The target is a Mycobacteriaceae protein of the polyketide cyclase / dehydrase and lipid transport family.

Target sequence: MATVVRAVRVAAPAAEVTKVATDPTVVFPIMGSFGRFDFISRHRDGSEQWDLYLNVGSIHVGGRVRVSPLSTDTLIWQSLRGTRQRARIEVTPAGDGATVTMTMQVYFSGRVTGWLTGQLARGILARNMEAGLQQLRHHIEYGPG

Starting minibinder sequence: DEEDEESLSEAERRFLELFRERFGDGDLLEEFEEFADDYIFNSRDPSLAMALDPSSPYFDAERAIDRFYRRILQ

All structures and binding outcomes here are computed predictions, not measurements.

## Design 1: D37N, I40M, P57K

What do D37N, I40M and P57K do together? In the starting binder, the first template, Asp37 touches target Met1 and hydrogen-bonds to Thr3 and, through its backbone, Gln105. Binder Ile40 rests on target Thr3 and Val5, and binder Pro57 grazes target Arg6.

Predicted affinity holds about level, and the template stays. Asn37 keeps the hydrogen bonds but leaves target Met1, Met40 covers the same residues as isoleucine, and Lys57 finds no lasting partner. The amide and the flexible nonpolar chain seem adequate substitutes.

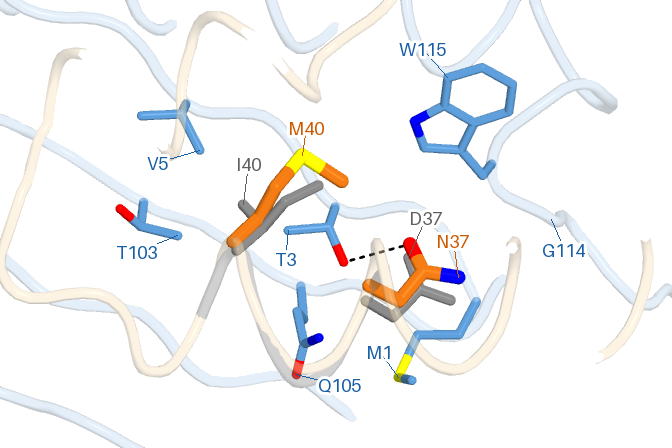
D37N and I40M near target Met1, Thr3, Val5 and Gln105, with old side chains gray, new ones orange and target residues blue. The close-ups each come from a single predicted structure, whose polar contacts are dashed; the discussion ignores those that don't recur across predictions.

## Design 2: E5L

Does E5L matter, given that Glu5, in the binder's first helix, has no regular contact with the target?

The modelled interface is about as good as before, and the edit is not kept. Leu5 also stays unengaged, so its nonpolar surface probably goes unused, although binder Glu12 now leans on target Gln119.

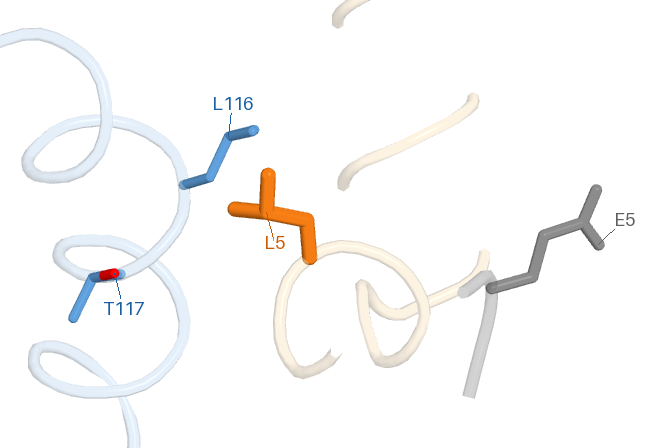
E5L near target Leu116 and Thr117, with the old binder superimposed on the new pose.

## Design 3: P46Q

What happens with P46Q, where Pro46 in the binder's fourth helix sits against target Thr101?

The edit is predicted to weaken binding and is dropped. The model cannot place this binder reliably. Proline's compact, rigid ring may suit the strand surface or shape the helix in a way that flexible, polar glutamine cannot.

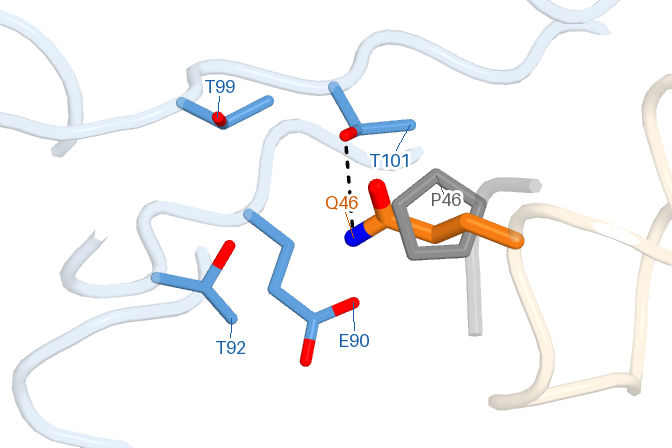
P46Q with target Glu90, Thr92, Thr99 and Thr101.

## Design 4: E5R, F41Y, N42V

How does the binder fare with E5R, F41Y and N42V? Its Phe41, in the third helix, lies against target Ile76, Arg86, Ala87 and Gln105, and its backbone hydrogen-bonds to Arg88. Binder Asn42 brushes that arginine, while Glu5 is free.

Predicted affinity falls, so the template stands. No dependable pose emerges. Tyrosine's hydroxyl may be awkward to bury at position 41, but either other edit could be responsible.

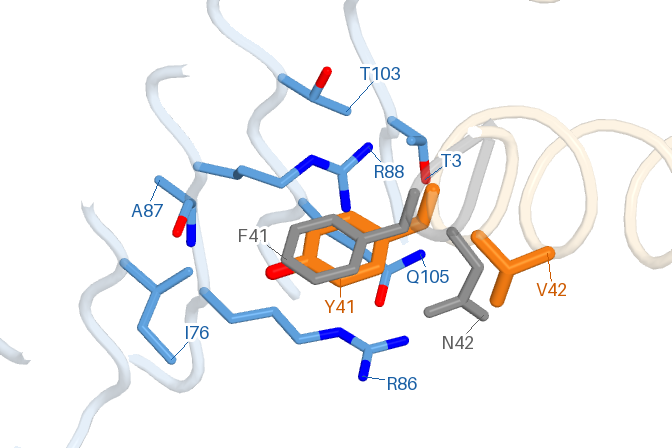
F41Y and N42V beside target Ile76, Arg86, Ala87, Arg88 and Gln105.

## Design 5: E33S

What comes of E33S, which shortens a residue in the binder's third helix that has no stable target contact?

This design is less likely to bind, by the model, and is set aside. Its placement is uncertain, and the template's contacts do not explain the loss. Serine's lower tendency to form helices is one possible cause.

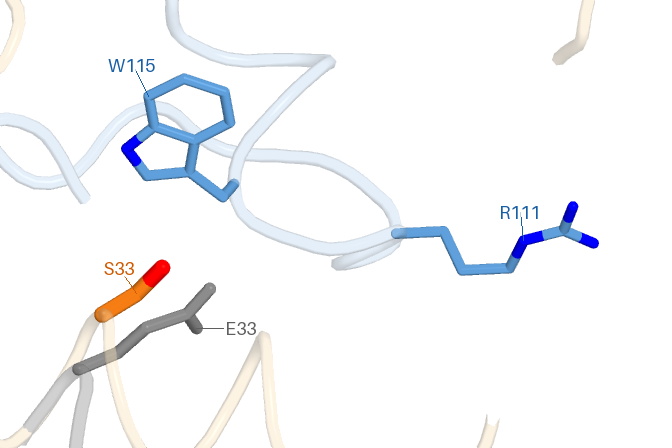
E33S with target Arg111 and Trp115.

## Design 6: E33P, I40M, S55M

What if E33P, I40M and S55M come together? Binder Glu33 is unengaged and Ile40 covers target Thr3 and Val5. Ser55, in a binder loop, hydrogen-bonds to target Arg6 through side chain and backbone, and touches Arg122.

The result is a predicted loss, with no trustworthy pose, and nothing is kept. Proline may disrupt the third helix, and methionine lacks serine's hydroxyl. I40M is a less likely cause, since design 1 tolerates it.

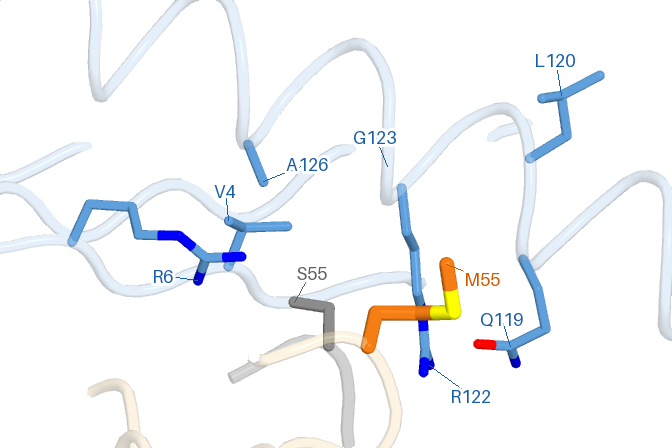
S55M near target Val4, Arg6, Gln119 and Arg122.

## Design 7: E5W

How does E5W, a large aromatic side chain in place of the binder's uncontacted Glu5, affect the complex?

The modelled interface deteriorates, and Glu5 stays. The binder no longer has a well-defined position. Because leucine is tolerated here, loss of charge alone is an unlikely cause; bulk may matter, but the contacts offer no explanation.

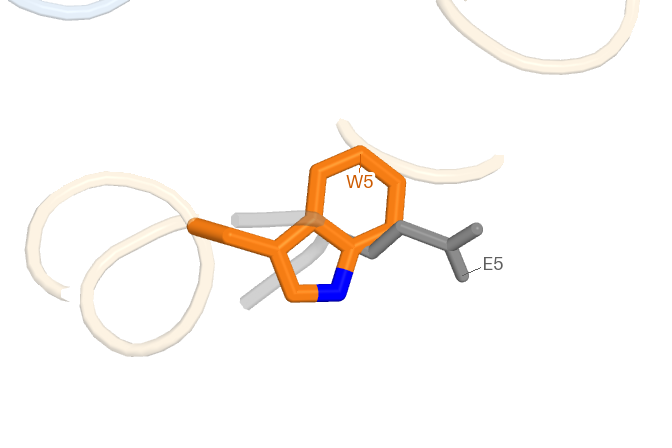
E5W, with no target residue near enough to draw.

## Design 8: S43Y

What does S43Y do in the binder loop where Ser43 hydrogen-bonds through its backbone to target Arg88?

It lowers predicted affinity and is discarded. The model reaches no reliable arrangement. Even a backbone bond depends on local shape, and a bulky ring may distort this short loop.

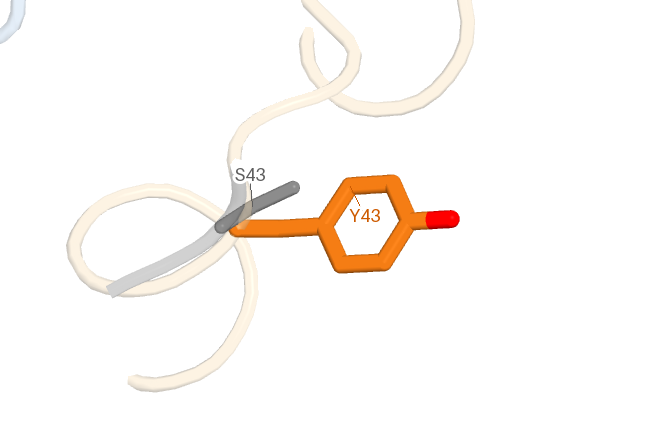
S43Y, with no target residue within drawing range.

## Design 9: F41W

What follows from F41W alone? Binder Phe41 contacts Ile76, Arg86, Ala87 and Gln105 on the target's strands, with a backbone hydrogen bond to Arg88.

The modelled interface improves, and this design becomes the template. Trp41 trades target Ile76 for Thr103 and retains the other contacts. Its broader ring system probably covers this part of the sheet more fully.

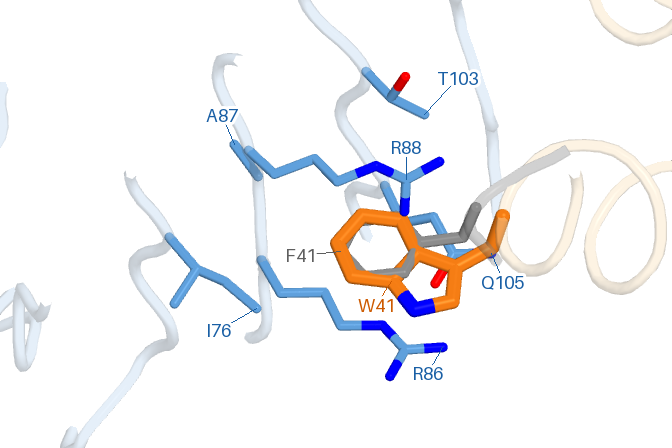
F41W among target Ile76, Arg86, Ala87, Arg88, Thr103 and Gln105.

## Design 10: D37S, I40R, W41K

Where do D37S, I40R and W41K lead? Along the binder's third helix, Asp37 meets target Met1 and Thr3, Ile40 meets target Thr3 and Val5, and Trp41 spans its patch of the sheet.

They bring a large predicted loss and are rejected. No credible pose remains. Likely causes include lost nonpolar packing and a new positive charge near target Arg86 and Arg88, though the edits cannot be separated.

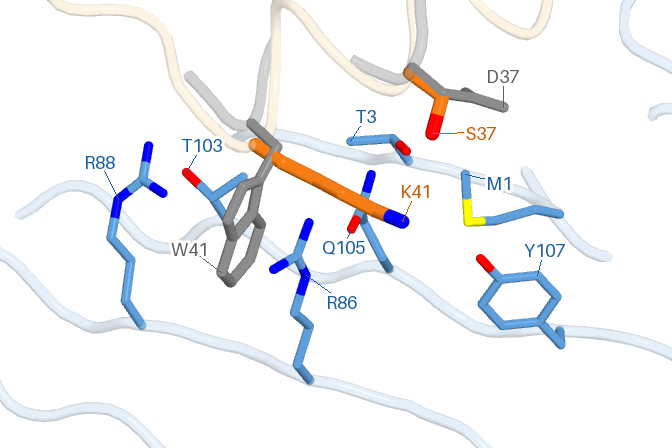
W41K and D37S, overlaid on the earlier design's pose, near target Met1, Thr3, Arg86 and Arg88.

## Design 11: E33Q

What is the effect of E33Q? In the current template, unlike the starting design, binder Glu33 touches target Gly114 and Trp115 and hydrogen-bonds to the latter's backbone.

Predicted affinity rises sharply, making this the new template. Gln33 lies against target Trp115 and Arg122 and hydrogen-bonds to both. Binder Glu5, Ser7 and Leu8 gain contact with target Leu116, Leu120 and Gln119, respectively. Meanwhile binder Leu16 leaves target Leu116, and binder Ser43 and Asp53 lose hydrogen bonds to target Arg88 and Val5.

Glutamine keeps glutamate's reach but is neutral and can donate as well as accept hydrogen bonds, which may let the target helix settle better against the binder.

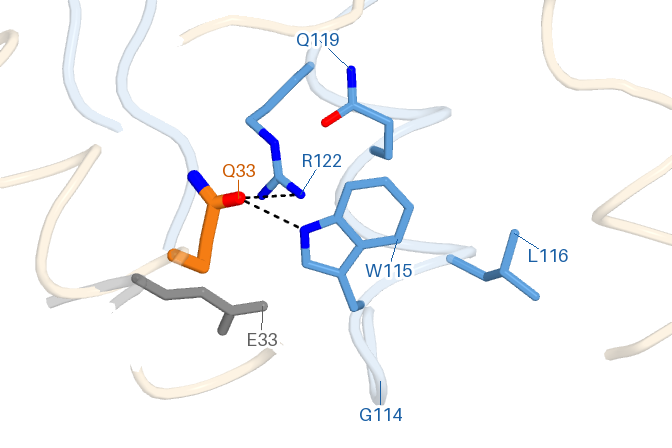
E33Q with target Gly114, Trp115, Gln119 and Arg122.

## Design 12: S7L, L52F, P54L

How do S7L, L52F and P54L play out? Binder Ser7 touches target Leu120, binder Pro54 touches target Gln119, and binder Leu52 has no consistent partner.

The trio is predicted to strengthen binding, and all three enter the template. Leu7 stays on target Leu120, Leu54 reaches target Trp115 as well as Gln119, and Phe52 remains unengaged. Binder Trp41 and Ala49 add packing on target Arg88 and Val5, and binder Asp53 regains its bond to the Val5 backbone. More nonpolar cover for the target helix plausibly helps, but no single edit can take the credit.

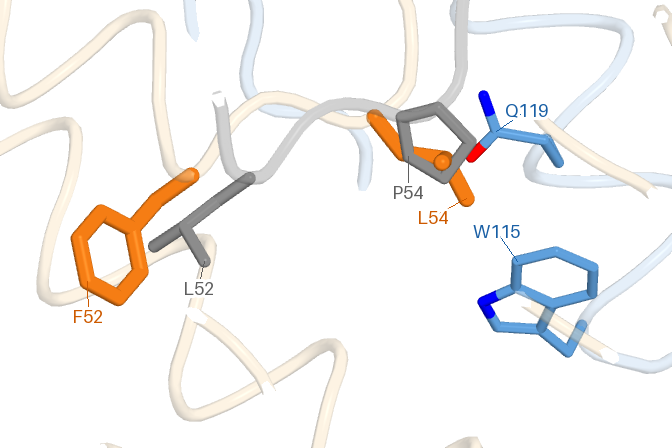
P54L and L52F with target Trp115 and Gln119.

## Design 13: W41A, L54A, S56E

What about W41A, L54A and S56E? Binder Trp41 lies on the target's sheet, Leu54 on target Trp115 and Gln119, and binder Ser56 only skims target Arg6.

By the model, this design is far less likely to bind, and the template is retained. Its pose is unresolved. The alanines presumably strip packing from both sheet and helix, while the part played by Glu56 is unknown.

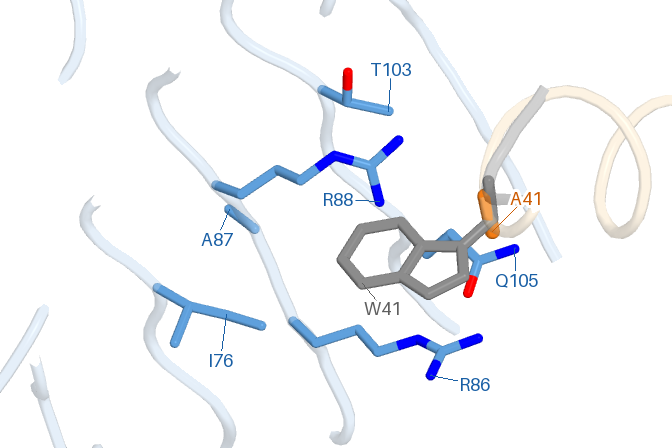
W41A, overlaid on the earlier design's pose, with target Arg86, Ala87, Arg88, Thr103 and Gln105.

## Design 14: E5R, L7Y, E12L

What changes with E5R, L7Y and E12L? Binder Glu5 and Leu7 rest on target Leu116 and Leu120, respectively, and binder Glu12 touches and hydrogen-bonds to target Gln119.

The modelled interface deteriorates, so none is adopted. Arg5 and Tyr7 lose steady contact, and Leu12 meets target Trp115 instead. Binder Gln33 swaps its bond with target Arg122 for one with Gln119, and binder Asp37 forms a salt bridge with that arginine. These new contacts apparently fail to offset the first helix's looser grip.

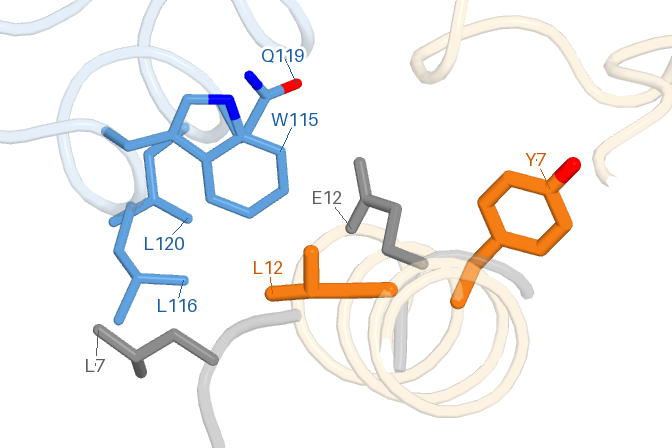
E12L and L7Y near target Trp115, Leu116, Gln119 and Leu120.

## Design 15: Q33K

How does the interface respond to Q33K, where binder Gln33 touches and hydrogen-bonds to target Trp115 and Arg122?

Predicted affinity falls steeply, and Gln33 stays. Lys33 loses those interactions and puts a positive charge beside target Arg122. Binder Glu5, Leu7 and Leu8 also lose contacts on the target helix. Repulsion and missing hydrogen bonds probably outweigh a new salt bridge between binder Asp37 and the same arginine.

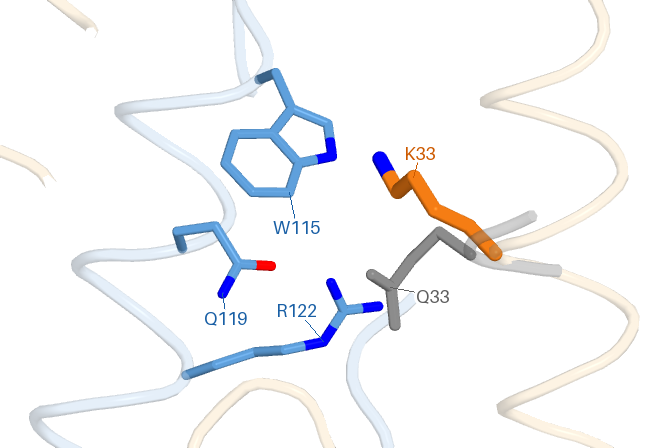
Q33K with target Trp115, Gln119 and Arg122.

## Design 16: L8V

What difference does L8V make in the loop after the binder's first helix, where Leu8 nestles among target Leu116, Gln119 and Leu120?

The predicted loss is large, and leucine is retained. Val8 only grazes the target leucines. Binder Asp4 and Glu5 leave target Leu116, and binder Glu12 loses its bond to target Gln119. Valine is nonpolar too, but seems too short to anchor this region.

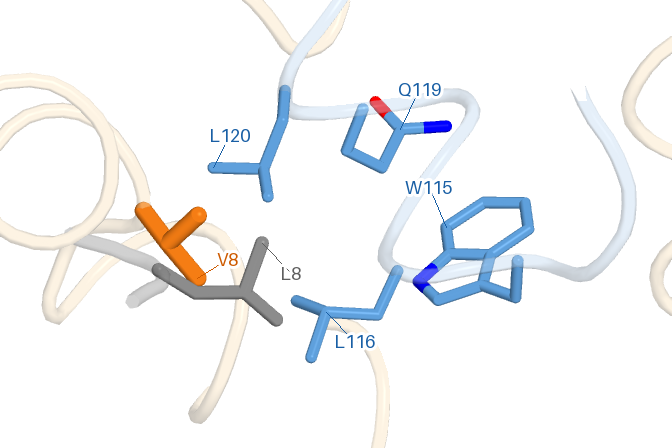
L8V beside target Trp115, Leu116, Gln119 and Leu120.

## Design 17: D4V

What does D4V bring, given that binder Asp4 lies against target Leu116?

Predicted binding is essentially unchanged, and the template stays. Val4 touches both target Leu116 and Leu120, but binder Leu8 loses contact with the former. The edit may simply redistribute the packing.

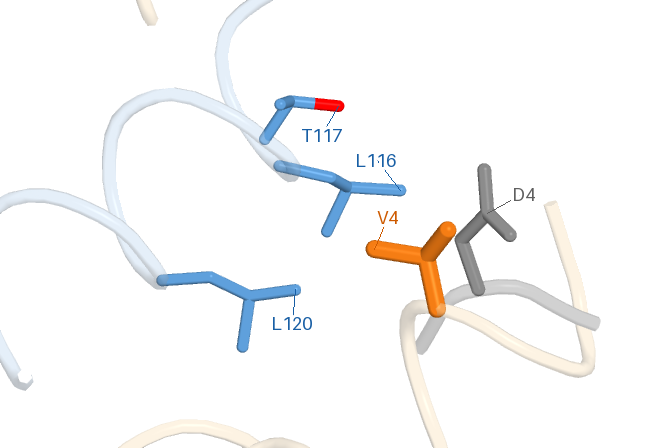
D4V with target Leu116, Thr117 and Leu120.

## The best design

Which design comes out ahead? Design 12, carrying S7L, Q33 from E33Q, F41W, L52F and P54L, has a confidently modelled interface and a large predicted gain over the start.

Its sequence: DEEDEELLSEAERRFLELFRERFGDGDLLEEFQEFADDYIWNSRDPSLAMAFDLSSPYFDAERAIDRFYRRILQ

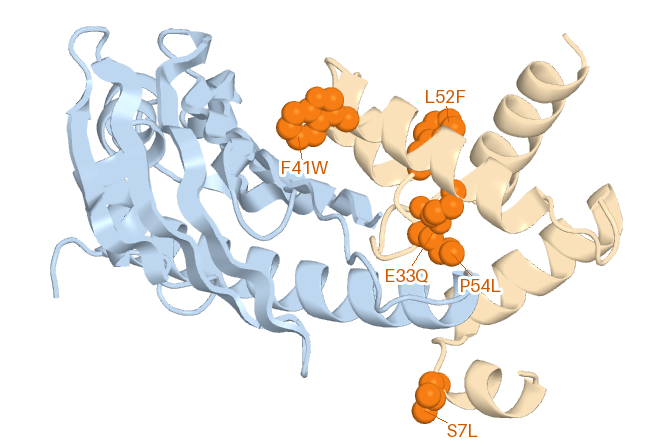
The final complex, with the target pale blue, the binder pale orange and side chains that differ from the start as orange spheres.

## What the target wants

What should a binder offer this target? The predictions favor covering both its sheet and the helix bearing Trp115. On the sheet, they favor tryptophan at binder position 41, nonpolar packing at 40, proline at 46 and a hydrogen-bonding side chain at 37. Binder Asp53 also pairs with target Arg6, though no edit tests it.

On the helix, they favor neutral glutamine at binder position 33, against target Trp115 and Arg122, and leucine's full reach at position 8. Binder Leu7, Leu54 and Glu12 fit the picture, but are tested only in combined edits.

The predictions argue against serine or lysine at binder position 33, valine at 8, glutamine at 46 and bulky aromatics at 5 or 43. Combined edits also caution against a small or positively charged residue at 41.